# Designing a minibinder against a Talaromyces DUF6593 protein

The target is a DUF6593 domain-containing protein from Talaromyces sect. Islandici, possibly just one domain of it. The site combines a partly hydrophobic helix with neighbouring strands and loops.

Target sequence: MFCFGFDSNNTPQPVFAFIFDTKSNTFLAPGPYGQYIPAFTIKSSPKTKPNMTVYRIGQNGSMMIGTCTTRTSSLSGNVYAEVSLYGRSFKMKHDQLTGSSSQKFEYPSLGSFKWKPDLKGELRLFDGNGQLLARWQKSGQNQKLDFYVSGQGELVDMVVVTALAAMDFQHKEGKQVEEVMDALDVISALS

Starting binder: MIEIIFELFSLNFTTRALHKFAKTKLGPEAAKEFEKSVVASRKNGTLKEFLKEMIRVYIAYKKAQ

Folding the sequences together gives this model.
């Protein structure tokens, strides 16, 4: 019964998926006639705070649902993402105990969650029980946000906003990690 | 010479960089052992010494390329 201790190579079929259009910074959701329709739009800039503002697109126009800002702590030097959803703020942080690049957060109404990168840089979202909820694929012509649970409203919004935060976090942390590795390469060449 | 890394970068960034090295170049079992060692060395206050050993592993790896 407890048959899968690791399941990263055996991903089930998604329940539904959003397509991400990088030109318009828009998530497209499946519509009723097989078309994709705009569902979320993002205004982003790496040089402003917040770095990203996320809008849900409805019939009566767009509504801002959340923001993401990636920060560096002045005390510890750690990178974290400060996320707001429905006016409530929370932080996404790497797993400081292990040094892994997984990003953990607590969302009060829904519990504990973790975005984990794989070797290809794709992200998977797990809940506190280890259940796979979502996956961001960066393959070729299609960037997709796959959902592995049926859900609406708050869960979907949380996944969309935190996926964007996780991607931004991964990018900014990656630059700092690369700087360490460059310095190590210099030391290696000199020894 | 290795000490300059700790003057330039936080222990946390150095840990994340070496974890990435372990995971991507040494494999998932090495990454798990790295994680265990980080946890243990934080607990007994020897994280910096562990990271120095991992930097030496990195240097040896680079010289073997």
């Amino acid at each position: 019964m407890f048959c899968f201790g690791f399941d990263s190579n055996n991903t089930p079929q998604p329940v539904f998926a959003f397509i991400f259009d990088t030109k318009s910074n828009t998530f497209l959701a499946p519509g009723p006639y097989g078309q994709y329709i705009p569902a979320f739009t993002i205004k982003s800039s790496p040089k402003t705070k917040p770095n990203m503002t996320v809008y849900r697109i409805g019939q009566n126009g767009s509504m801002m649902i959340g923001t993401c800002t990636t920060r560096t702590s002045s005390l510890s030097g750690n990178v974290y993402a400060e996320v707001s959803l429905y006016g409530r703020s929370f932080k996404m942080k790497h797993d400081q105990l292990t040094g892994s690049s997984s990003q953990k957060f607590e969302y009060p109404s829904l519990g504990s969650f973790k975005w984990k990168p794989d070797l290809k840089g794709e992200l998977r979202l797990f809940d506190g029980n280890g259940q796979l909820l979502a996956r961001w694929q960066k393959s070729g012509q299609n960037q997709k946000l796959d959902f592995y649970v049926s859900g609406q409203g708050e869960l979907v919004d949380m996944v969309v906003v935190t996926a964007l935060a996780a991607m931004d976090f991964q990018h900014k942390e990656g630059k700092q990690v690369e700087e360490v590795m460059d310095a190590l390469d210099v030391i290696s060449a000199l020894s | 010479m290795i000490e300059i890394i700790f003057e330039l970068f936080s222990l946390n960034f150095t840990t994340r960089a070496l974890h990435k090295f372990a995971k991507t170049k040494l494999g998932p079992e090495a990454a798990k052992e790295f994680e265990k060692s980080v946890v243990a060395s934080r607990k007994n206050g020897t994280l910096k010494e562990f990271l120095k050993e991992m930097i030496r592993v990195y240097i040896a790896y680079k010289k073997a390329q």

Structures and outcomes are computed, not measured: each change's effect is inferred from how a model rates the interface. The binder has 65 residues, and every higher residue number below belongs to the target.

## 1. F13->L

F13, in binder helix 2, rests against target G77, V79 and Q176. At first pass, F13->L is predicted to help binding. Leucine keeps Q176 and trades the other two for V180, while A17 loses M181. The smaller side chain may fit better beside the target helix. This becomes the best design so far.

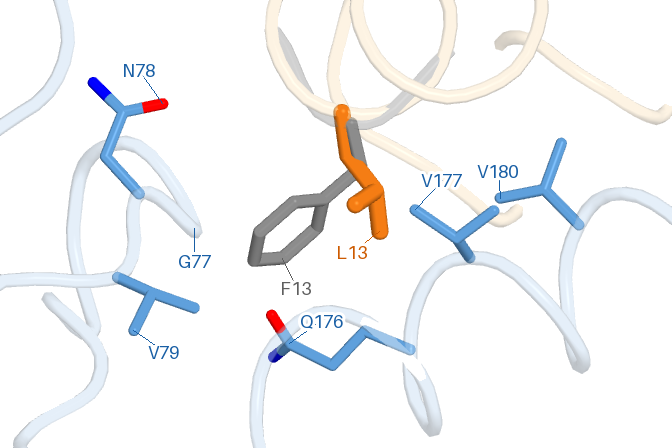
F13->L near target G77, V79, Q176 and V180, with the old side chain gray, the new one orange and target residues blue. Here and below, any dashes link polar atoms that lie close in one sampled model; the text follows the consensus of the predictions, so the two can differ.

## 2. T14->I

T14 has no steady contact with the target. In silico, T14->I should not alter affinity. Isoleucine makes no lasting contact either, so its extra hydrophobic surface apparently goes unused. The change is not kept.

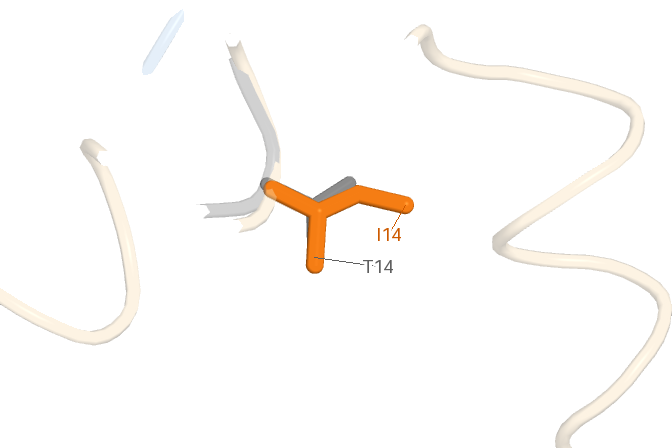
T14->I, with no target residue close enough to draw.

## 3. F9->L, K23->Q, K62->R

Binder loop residue F9 covers E179, V180 and A183. K23 touches L119 and hydrogen-bonds to the P117 backbone, while K62 forms a salt bridge with D185. The combination appears to impair predicted binding and is dropped. R62 preserves the bridge, but L9 reaches only V180, and Q23 only L119. Either loss could contribute.

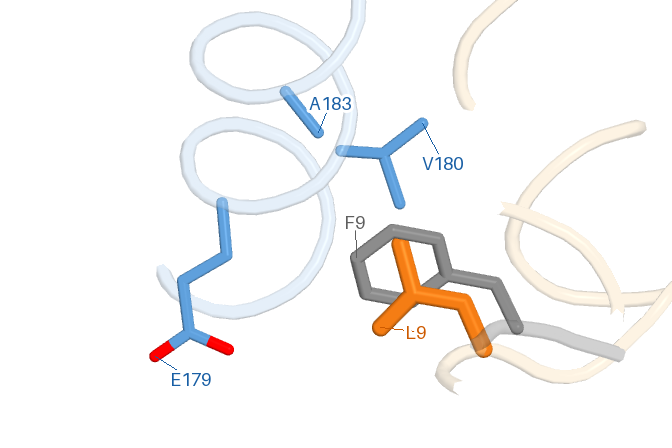
F9->L beside target E179, V180 and A183.

## 4. H19->Y, E35->P, I59->K

H19 lies against G99 and S100, E35 against T98, and I59 against S188. The model suggests that these changes leave affinity about where it was. Y19 keeps both loop contacts, P35 only grazes T98, and K59 adds a hydrogen bond to S191 as K63 loses its own. Gains and losses may cancel, and none of the changes is retained.

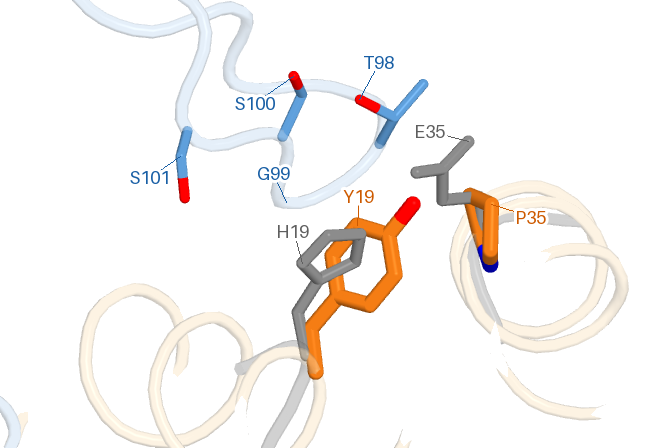
H19->Y and E35->P near target T98, G99, S100 and S101.

## 5. A17->E, Y58->V, K62->R

A17 sits against V180. In binder helix 4, Y58 packs against M181 and L184 and hydrogen-bonds to D185, the partner of K62. Consider this trio, which is predicted to worsen binding greatly. The variant cannot be placed reliably on the target, so its contacts are unknown, and it is discarded. Putting a charge against hydrophobic surface and removing the tyrosine's ring and hydroxyl are both plausible causes.

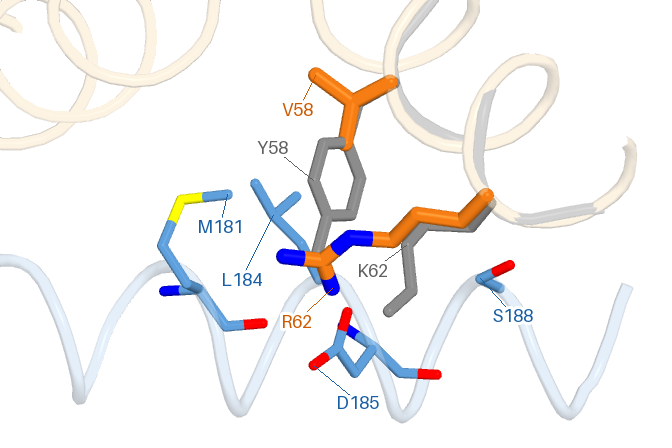
K62->R and Y58->V near target M181, L184, D185 and S188, with the variant laid onto the earlier design's pose.

## 6. I2->E, K23->A, V38->I, R42->K

I2 brushes I187, and K23 contacts P117 and L119. In binder helix 3, V38 meets T98, while R42 touches L97 and hydrogen-bonds to the Q96 backbone. These changes probably make no difference to modelled binding. I38 and K42 preserve the T98 contact and Q96 bond, whereas the I187, P117, L119 and L97 contacts fade, suggesting that they matter little here. Nothing carries forward.

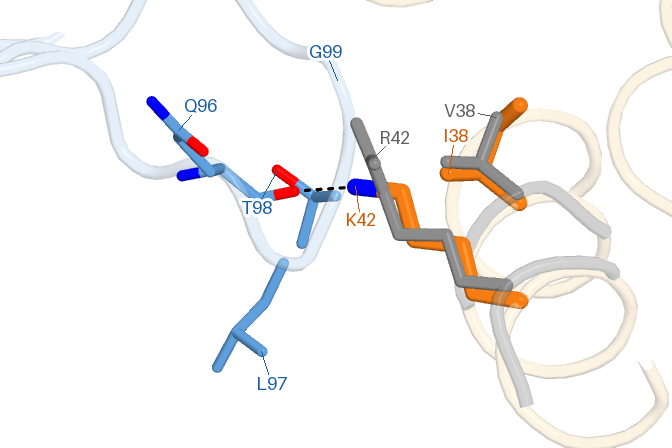
V38->I and R42->K along target Q96, L97, T98 and G99.

## 7. L13->Q, T14->I, K20->Y, I59->M

L13 contacts Q176 and V180, T14 has no steady partner, K20 skims V177, and I59 meets S188. A quick look at the prediction says this set helps binding. Q13 shifts to G77, I14 grazes V180, Y20 settles on V177, and M59 adds I187. Broader hydrophobic coverage of the target helix may explain the gain, though no change is isolated here. All four enter the best design so far.

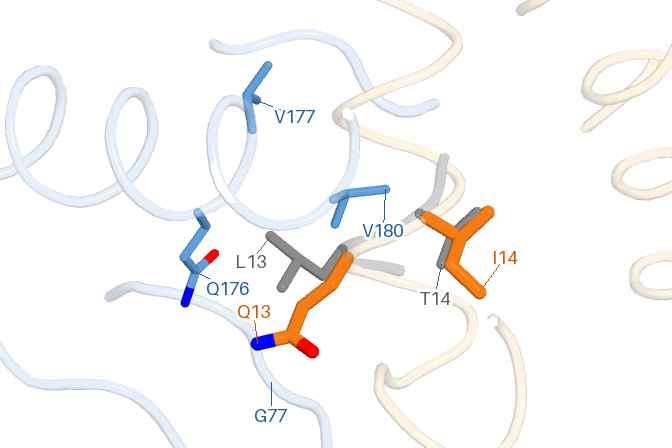
L13->Q and T14->I near target G77, Q176, V177 and V180.

## 8. F9->I, A17->G, E35->D

F9 spans E179, V180 and A183, A17 contacts V177 and V180, and E35 touches T98. In silico, this variant should have about the same affinity. I9 retains only V180 and G17 makes only glancing contacts, while D35 gains a hydrogen bond to the G99 backbone. That bond may compensate, or the F9 ring may be dispensable. The variant is set aside.

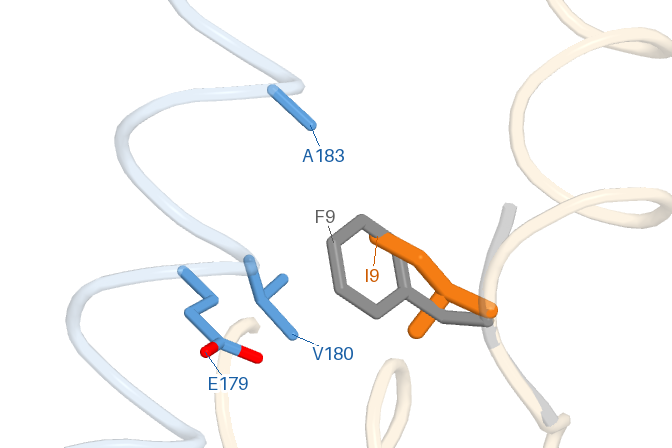
F9->I beside target E179, V180 and A183.

## 9. I4->Y, F9->R, R16->H

I4 brushes I187, and F9 lies along the target helix. R16 hydrogen-bonds to N78, H94, Q176 and the G77 backbone, packs against G99, and forms a salt bridge with E173. These changes appear to impair binding in the model and are dropped. Y4 packs against I187, R9 keeps only V180, and H16 loses G77, Q176 and E173. Histidine, shorter and mostly uncharged, probably cannot sustain arginine's network, although R9 may share the blame.

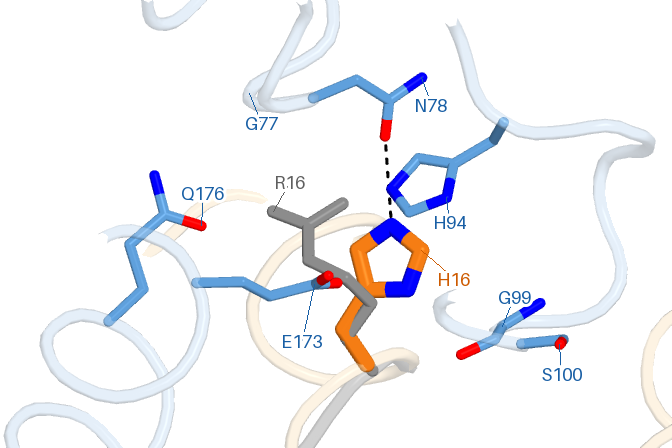
R16->H among target G77, N78, H94, G99, S100, E173 and Q176.

## 10. N12->R, R16->H, L18->E, V38->I

N12 touches N78 and hydrogen-bonds to the S76 backbone, near R16's polar network. L18 grazes M181 and L184, and V38 meets T98. The model suggests that this set leaves affinity lower than before. R12 loses the S76 bond, and H16 bonds to G99 and E173 but lacks the salt bridge and arginine's other hydrogen bonds. E18 and I38 keep similar contacts. Suspicion again falls on R16->H, without isolating it, and the variant is not kept.

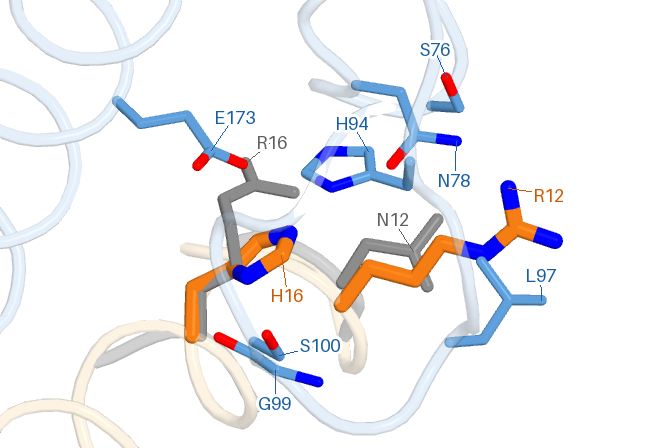
R16->H and N12->R near target S76, N78, H94, G99 and E173.

## 11. H19->R, A22->V, K23->E, V38->A

H19 touches S100 and hydrogen-bonds to the G99 backbone. A22 has no steady partner, K23 meets L119, and V38 meets T98. Taken together, these changes tend to leave predicted binding alone. R19 only packs against G99, E23 keeps L119, and V22 gains nothing. A38 and E35 lose T98, and R42 loses L97, suggesting that this loop tolerates looser contact. The best design so far stands.

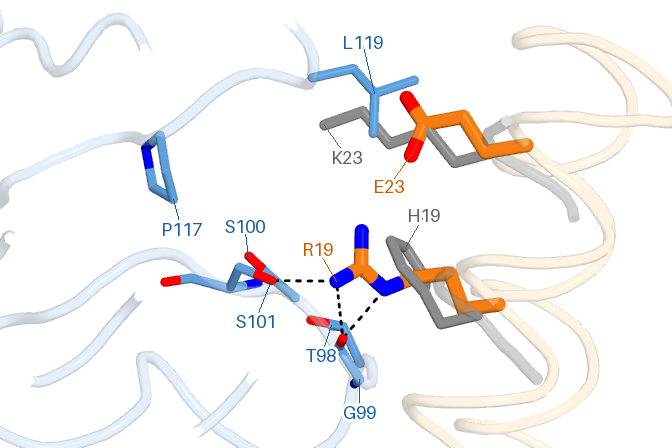
H19->R and K23->E near target T98, G99, S100 and L119.

## 12. T15->K, H19->R, K23->E, V57->I

T15 skims T98 and G99, H19 contacts G99 and S100, K23 touches L119, and V57 has no steady partner. This set probably impairs binding, according to the prediction, and is dropped. K15, R19 and E23 merely graze G99, S101 and L119, respectively, I57 adds nothing, and helix 3 loses its T98 contacts. Since variant 11 tolerates R19 and E23, K15 or I57 may be responsible, perhaps by loosening the fit further.

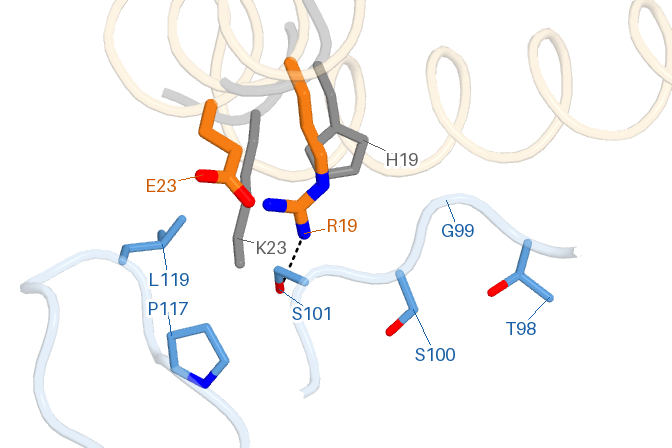
H19->R and K23->E near target G99, S100, S101 and L119.

## 13. I4->V, H19->R, K23->Q

I4 brushes I187, H19 holds G99 and S100, and K23 rests on L119. On a quick pass, these changes seem to help predicted binding. V4 still brushes I187, R19 packs against G99, Q23 keeps L119, and E35 gains a hydrogen bond to T98. The contacts do not clearly explain the gain, and R19 and Q23 each also occur in poorer variants. This is now the best design so far.

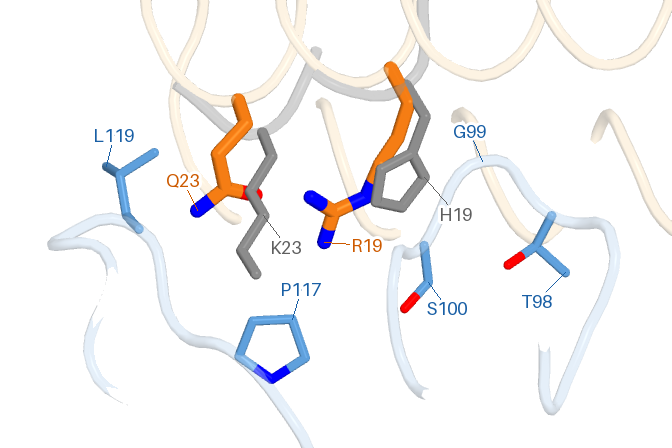
H19->R and K23->Q near target T98, G99, S100, P117 and L119.

## 14. A17->Y

A17 nestles against V177, V180 and M181. In silico, A17->Y should lower affinity sharply. Tyrosine adds L184, but R16 loses its packing on H94, E35 its bond to T98, and Y58 its contact with M181. The ring is likely too bulky, displacing contacts across the interface. Alanine stays.

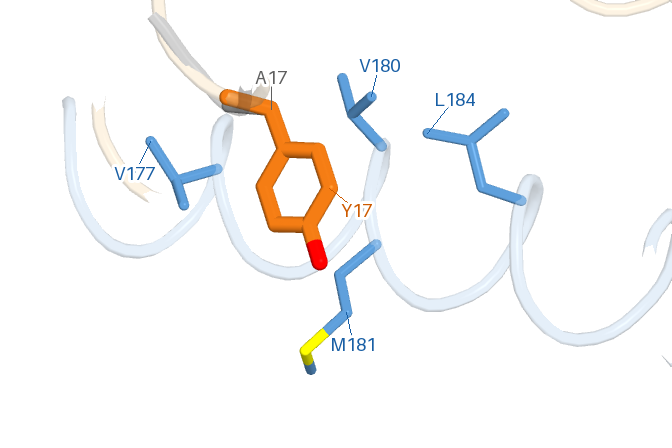
A17->Y against target V177, V180, M181 and L184.

## 15. K62->E

K62 forms a salt bridge with D185. K62->E appears to have essentially no effect on predicted binding. Glutamate puts a like charge near D185, so the bridge seems to contribute little, perhaps because water screens it. Lysine is retained.

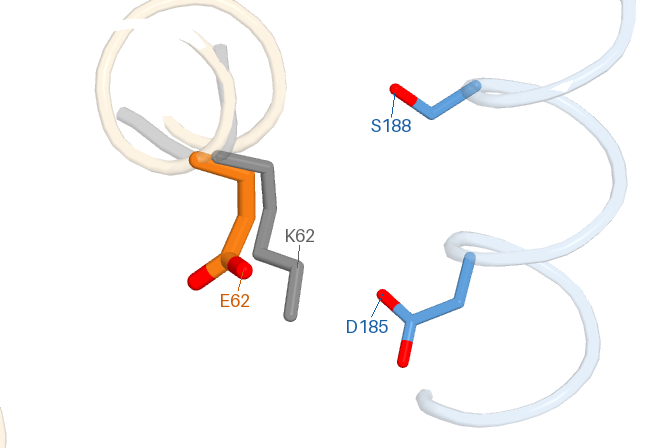
K62->E near target D185 and S188.

## What the target wants from a binder

Variant 13 is the best overall, with a confidently modelled interface and predicted binding far better than the start. It carries I4->V, F13->Q, T14->I, H19->R, K20->Y, K23->Q and I59->M.

Final binder: MIEVIFELFSLNQITRALRYFAQTKLGPEAAKEFEKSVVASRKNGTLKEFLKEMIRVYMAYKKAQ

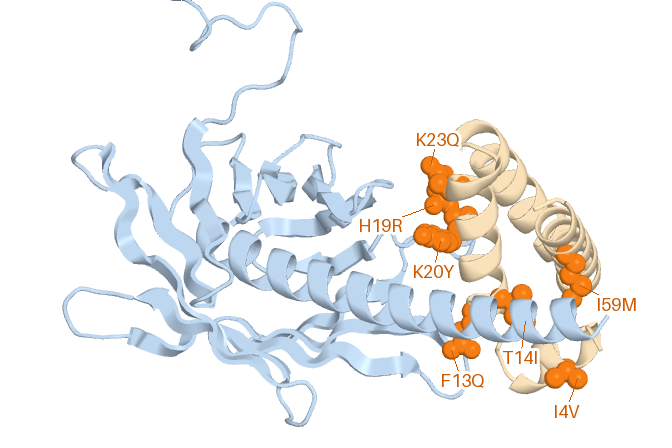
The final complex, with the target pale blue, the binder pale orange, and side chains that differ from the start as orange spheres.

The predictions favor hydrophobic coverage of the target helix from V177 to I187, supplied by binder I5, F9, A17, Y20, I55, Y58 and M59. Position 17 needs to stay small: alanine fits, glycine is tolerated in combination, and tyrosine is heavily penalized. At position 13, leucine beats phenylalanine, and glutamine also serves.

Beside that helix, the predictions favor polar side chains: R16 pairing with target E173 and bonding to G77, N78 and Q176, and N12 bonding to S76 and N78. The case for keeping these two and Y58 rests on combined changes.

Binder positions 19, 23, 35, 38 and 42, which face the target loops, accept varied side chains, and the charge at 62 matters little. The main things to avoid are bulk at 17 and, less certainly, charge at 17, histidine at 16 and a small side chain at 58.